Shaping a nanobody against an NlpE OB domain

The target was an NlpE C-terminal OB domain-containing protein from Photobacterium: MFSARLAKQVFTILLATGLIGCSTEPQTGDIVNYKGIYTWGDGIRSFQPCGSANYYWVVQNSAVVEPMKALSITLQNARNESYQPVYVEITAEHVEQPKGGFAIDFNGAIDILESTIISENIPTECVFNN

The starting binder was this nanobody: EVQLVESGGGLVQPGGSLRLSCAASGRTLSDYHMAWFRQAPGQEREFVAGIIRIIRRPLYADSVRGRFTNSRDNSKNTLYLQMNSLRAEDTAVYYCAASSVFSLDSASSVSDQQYWGQGTLVTVSS

The site included the target's loop from N80 to P85, a stretch from T39 to S46, Y55, and a partly helical segment from G101 to N107. Numbering runs sequentially along each chain, without an antibody scheme. All structures and binding effects here were calculated, and none was measured.

The first variant swapped I to P at position 52 in CDR2, where isoleucine rested against target Y83. Computed binding fell sharply, and the starting design remained the running best. Proline still touched Y83, so the contacts did not explain the drop; its rigid ring may have strained the loop.

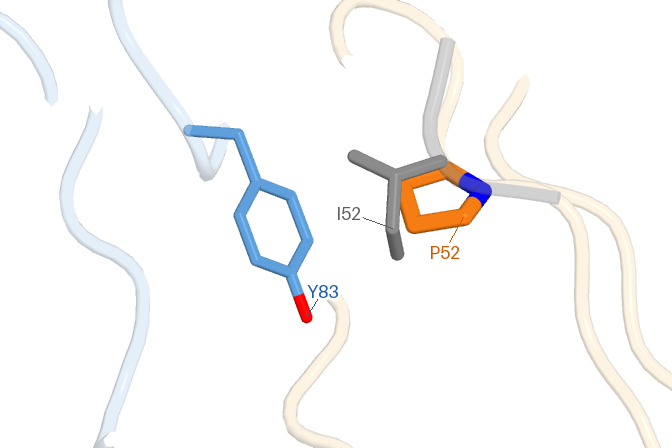
I to P at position 52 beside target Y83, with the old side chain gray, the new one orange and target residues blue. The close-ups each come from a single predicted structure, whose polar contacts are dashed; the text follows the consensus of the predictions, so the two can differ.

Next came V to Q at position 101 in CDR3, where valine leaned on target N80. This variant was predicted to bind more tightly and became the running best. Glutamine hydrogen-bonded to the backbone and side chain of N80 and reached E81. A longer, polar residue probably suited this polar loop better.

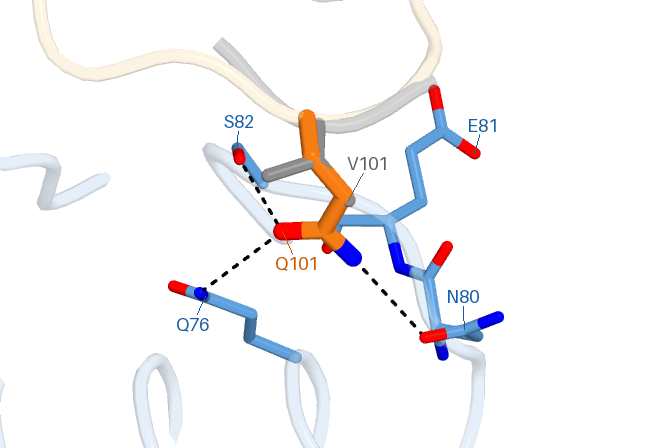
V to Q at position 101, with target N80, E81 and S82.

Its neighbor then went from S to K at position 100. Serine had shared a backbone hydrogen bond with target S82. Computed binding went up, and the swap was carried forward. Lysine kept that bond and lay along target E81, plausibly helped by placing a positive charge near an acid.

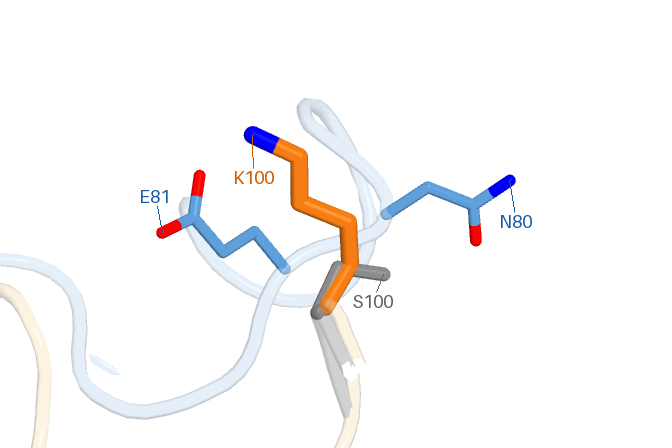
S to K at position 100, with target N80 and E81.

One variant combined I to L at position 55, R to W at position 57 and Q to D at position 101. The isoleucine had touched target T39, S46, Y55 and F106, the arginine Y55 and the D105 backbone, and the glutamine N80 and S82. The combination was predicted to bind far more weakly and was dropped. Leucine retained only Y55, tryptophan shifted toward target D105 and N107, and aspartate merely grazed S82. Lost packing at 55 may have mattered, but no swap could be blamed alone.

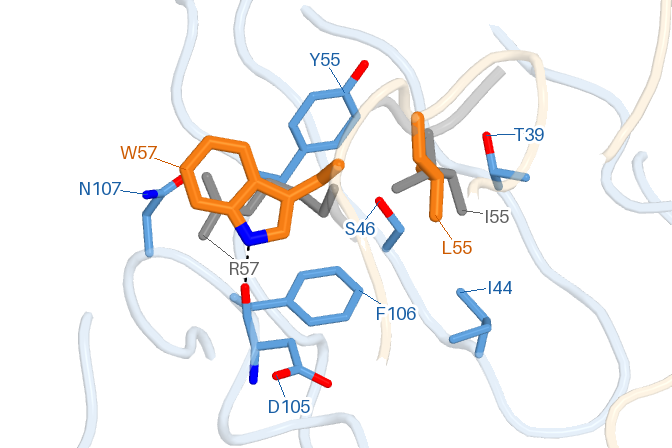
I to L at position 55 and R to W at position 57, with target T39, S46, Y55, D105, F106 and N107.

In CDR3, L to F at position 104 replaced a leucine that touched target I44 and F102 and bonded to D42 backbone to backbone. Computed binding held steady, so leucine stayed. The ring added target Y83 but the D42 bond disappeared, perhaps an even trade.

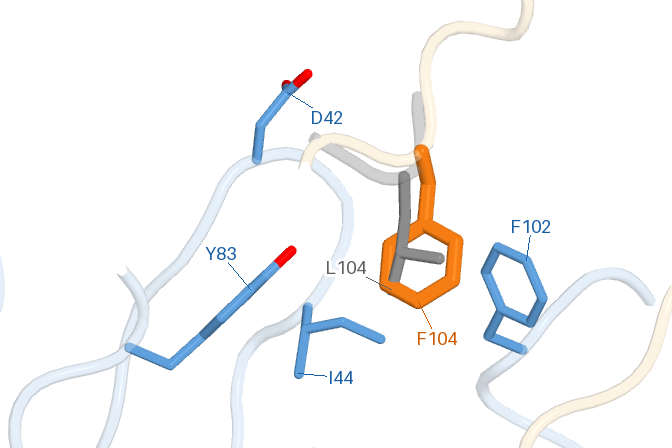
L to F at position 104, with target D42, I44, Y83 and F102.

Back in CDR2 came I to S at position 54. Isoleucine had rested on target P85, its backbone bonded to Y55. Predicted binding was about the same, and the running best stood. Serine exchanged those contacts for a hydrogen bond to the Y83 backbone, suggesting room for a polar residue.

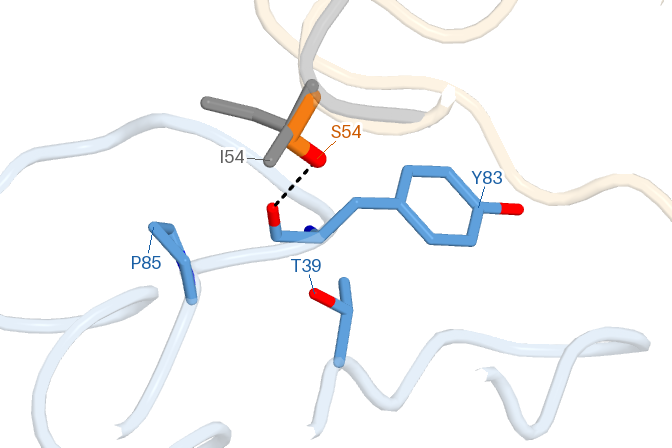
I to S at position 54, with target T39, Y83 and P85.

The swap of R to M at position 56 removed an arginine lying against target Y55 and N129. It made no clear difference to computed binding and was not kept. Methionine touched only Y55, so the charge seemed dispensable.

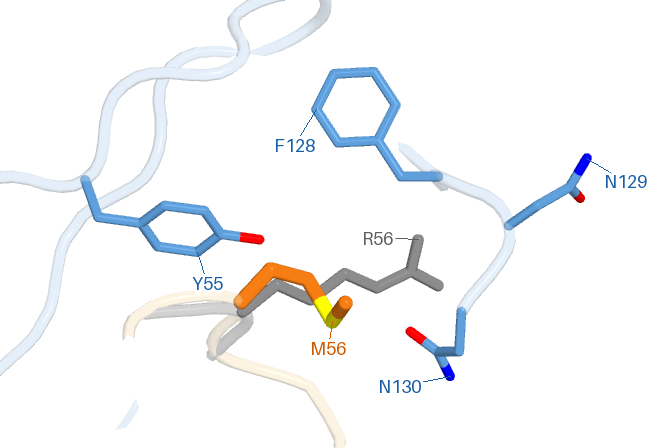
R to M at position 56, with target Y55 and N129.

That same arginine was also changed from R to K at position 56. Predicted binding again stayed level, and arginine remained. Lysine lay against Y55 and bonded to it through the backbone; losing N129 apparently cost little.

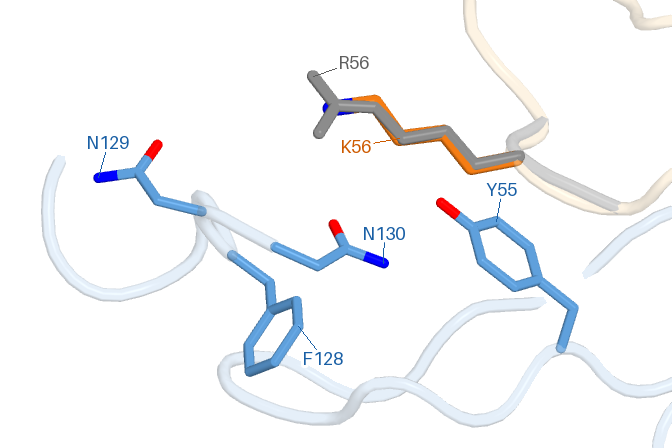
R to K at position 56, with target Y55 and N129.

Then came P to H at position 58, where proline only brushed target D105. Computed binding scarcely moved, leaving the running best in place. Histidine was just as peripheral, although binder R57 gained contacts with target F106 and N107.

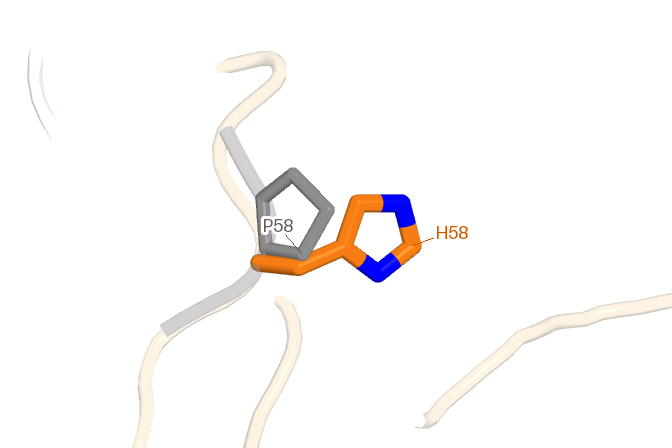
P to H at position 58, with no target residue near enough to draw.

The following variant swapped L to H at position 59, where leucine nestled against target I44, F102 and D105. It was predicted to bind more weakly and was set aside. Histidine touched I44, F102 and F106, while binder I55 lost F106 and binder R56 lost Y55. A polar ring probably fitted this greasy patch poorly and disturbed its neighbors.

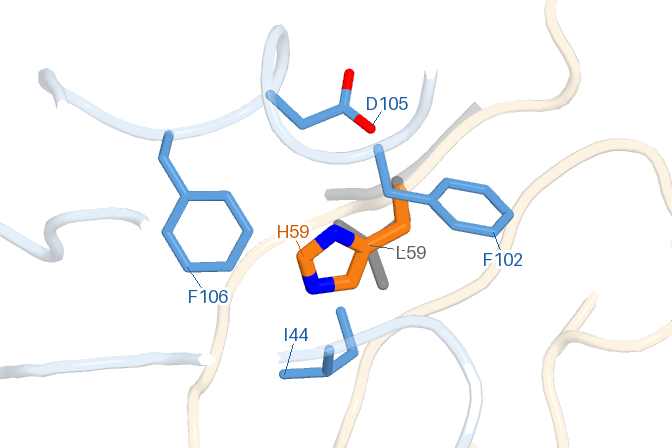
L to H at position 59, with target I44, F102, D105 and F106.

In the binder's CDR3, D to L at position 105 removed an aspartate close to the like charge of target D42. Computed binding was essentially unchanged, and aspartate stayed. Leucine contacted target D42, G43, I44 and F102, but binder L59 lost I44 and binder I54 lost its bond to Y55, possibly cancelling the benefit.

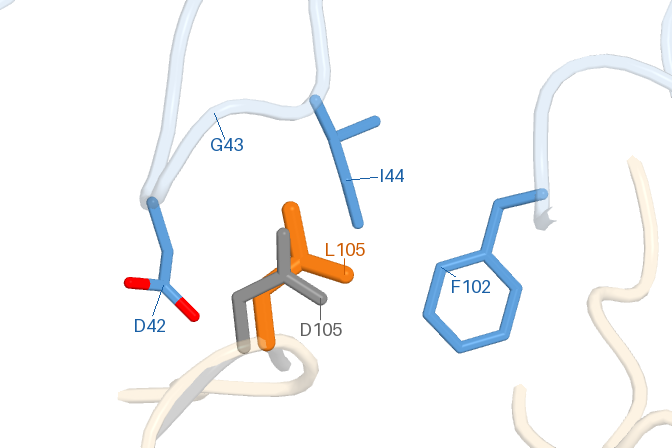
D to L at binder position 105, with target D42, G43, I44 and F102.

Three CDR3 swaps came together: K to G at position 100, F to Y at position 102 and L to Y at position 104. Lysine had contacted target E81 and S82, the phenylalanine's backbone had bonded to S82 and Y83, and leucine had met target D42, I44 and F102. Computed binding went down, and none was kept. Glycine lost E81, tyrosine 102 lost its bonds, and tyrosine 104 moved to target I73, Q76 and N77. The loop appeared to have left its seat, though the responsible swap was unclear.

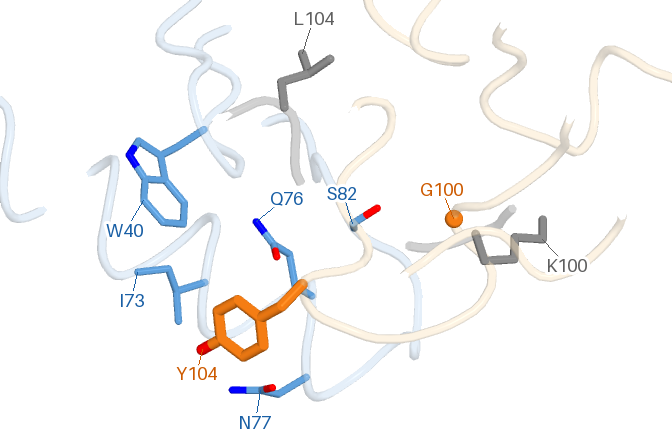
L to Y at position 104 and K to G at position 100, with the earlier binder overlaid and target I73, Q76, N77 and S82 drawn.

Another set joined R to S at position 53, Q to E at position 101 and L to A at position 104. Arginine had formed a salt bridge with target E81, glutamine had bonded to N80 and S82, and leucine had met target D42, I44 and F102. Predicted binding was comparable, so the running best held. Serine and glutamate made only glancing contact, while alanine preserved leucine's partners and added G43. Losses and gains may have balanced.

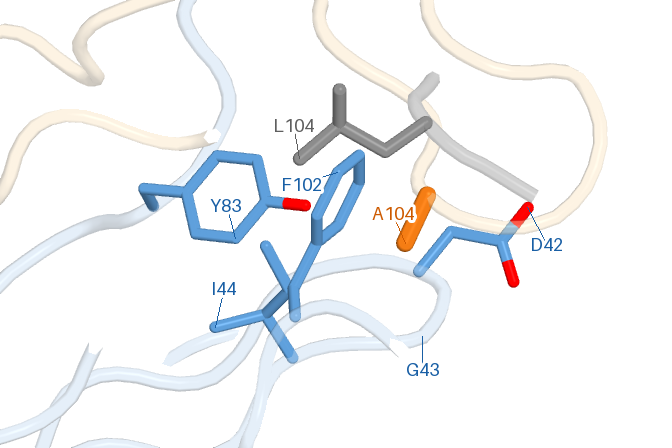
L to A at position 104, with target D42, G43, I44 and F102.

A different grouping took I to N at position 54, R to G at position 56 and L to A at position 104. The isoleucine had contacted target Y55 and P85, the arginine Y55 and N129, and the leucine the patch around I44. This variant was predicted to bind more tightly, and all three swaps entered the running best. Asparagine bonded to the Y83 backbone while keeping P85, glycine hardly reached Y55, and alanine sat against target G43, I44 and F102. Binder I55 also gained Y83. Less bulk may have let the loops settle closer, but the credit belonged to the group.

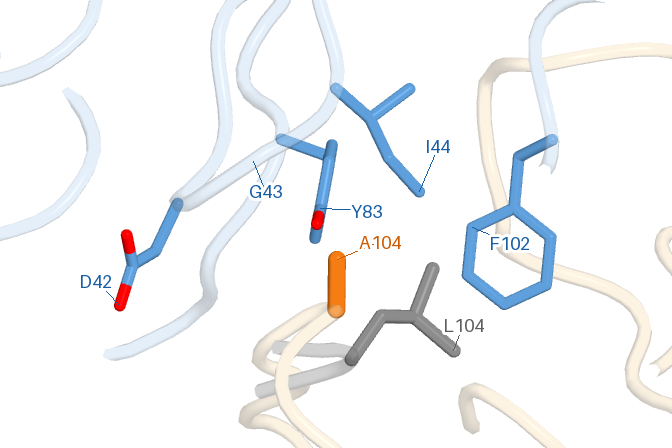
L to A at position 104, with target G43, I44, Y83 and F102.

On that background came I to V at position 55, where isoleucine touched target T39, S46, Y83 and F106. Computed binding showed no real change, and isoleucine was retained. Valine kept Y83 and F106, reached I44 and bonded to S46 through its backbone. Either beta-branched residue seemed to fit.

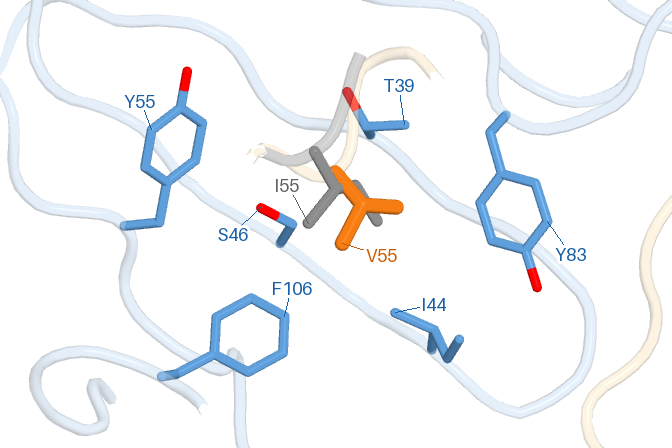
I to V at position 55, with target I44, S46, Y83 and F106.

A further variant carried R to S at position 53, Q to V at position 101 and D to G at position 112. Arginine had paired with target E81, glutamine had bonded to the N80 backbone, and the CDR3 aspartate had no lasting contact. Computed binding went down, and the variant was discarded. Serine and glycine stayed clear of the target, and valine only leaned on N80. Undoing the earlier gain at 101 was a plausible cause, though not isolated here.

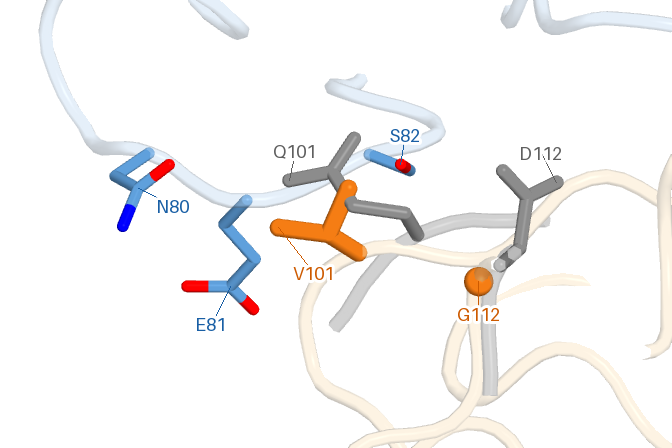
Q to V at position 101 and D to G at position 112, with target N80, E81 and S82.

With R to I at position 57, the binder gave up an arginine that touched target Y55 and N107 and bonded to the D105 backbone. Predicted binding was similar, and arginine stayed. Isoleucine lay against target Y55, D105 and F106, so packing perhaps replaced the bond.

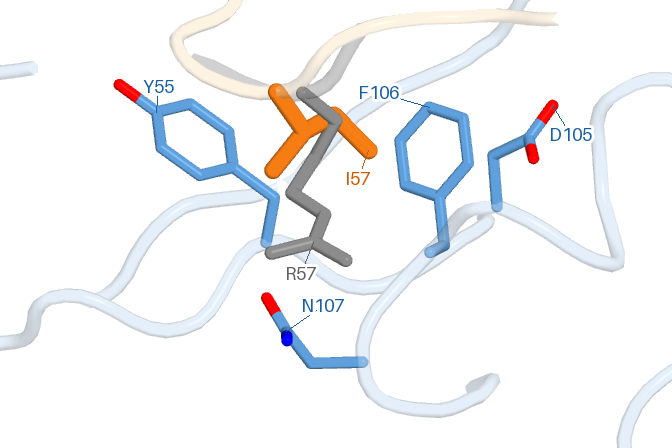
R to I at position 57, with target Y55, D105, F106 and N107.

The swap of Q to E at position 101 altered the residue bonded to the target's N80 backbone. Computed binding neither rose nor fell appreciably, and glutamine was kept. Glutamate lost the bond and only skimmed S82, suggesting that this bond alone did not explain glutamine's advantage over valine.

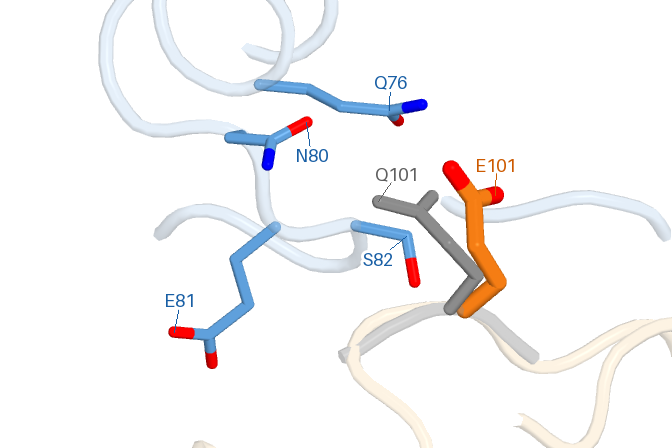
Q to E at position 101, with target N80, E81 and S82.

The best design overall carried N54, G56, K100, Q101 and A104, and was predicted to bind far more tightly than the start: EVQLVESGGGLVQPGGSLRLSCAASGRTLSDYHMAWFRQAPGQEREFVAGIIRNIGRPLYADSVRGRFTNSRDNSKNTLYLQMNSLRAEDTAVYYCAASKQFSADSASSVSDQQYWGQGTLVTVSS

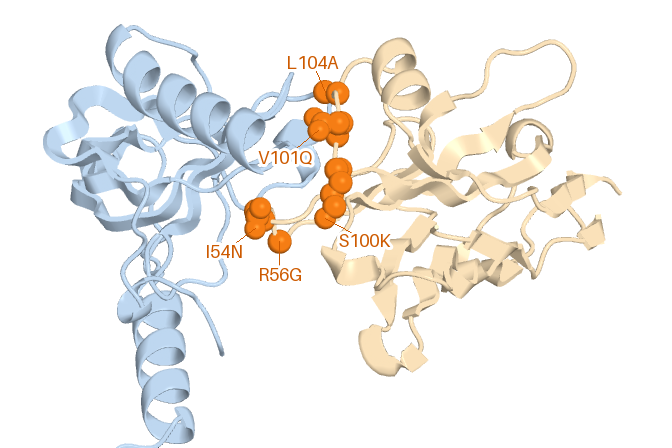
The final complex, with the target pale blue, the binder pale orange and side chains that differ from the start as orange spheres.

The predictions favored a binder that gripped the target's N80 to P85 loop with polar contacts. That meant lysine at 100 near E81, a long polar residue at 101, and hydrogen bonds to S82 and Y83 from the backbone of binder F102. Binder H33, R53 and N54 supported this grip, although R53 could be lost in one combination.

Around target I44, Y83, F102 and F106, the predictions favored nonpolar side chains: isoleucine at 52, isoleucine or valine at 55, and leucine at 59. Alanine sufficed at 104, and positions 56 to 58 tolerated some variety. Framework F47, Y60 and R65 met the target's G101 to D105 segment but were never varied.

The clearest things to avoid were proline at 52 and histidine at 59, with valine a poorer choice at 101. Leucine at 55, tryptophan at 57, aspartate at 101, glycine at 100 and tyrosines at 102 and 104 appeared only in combinations predicted to bind more weakly, so they remained suspects. Extra contacts alone often left computed binding where it was.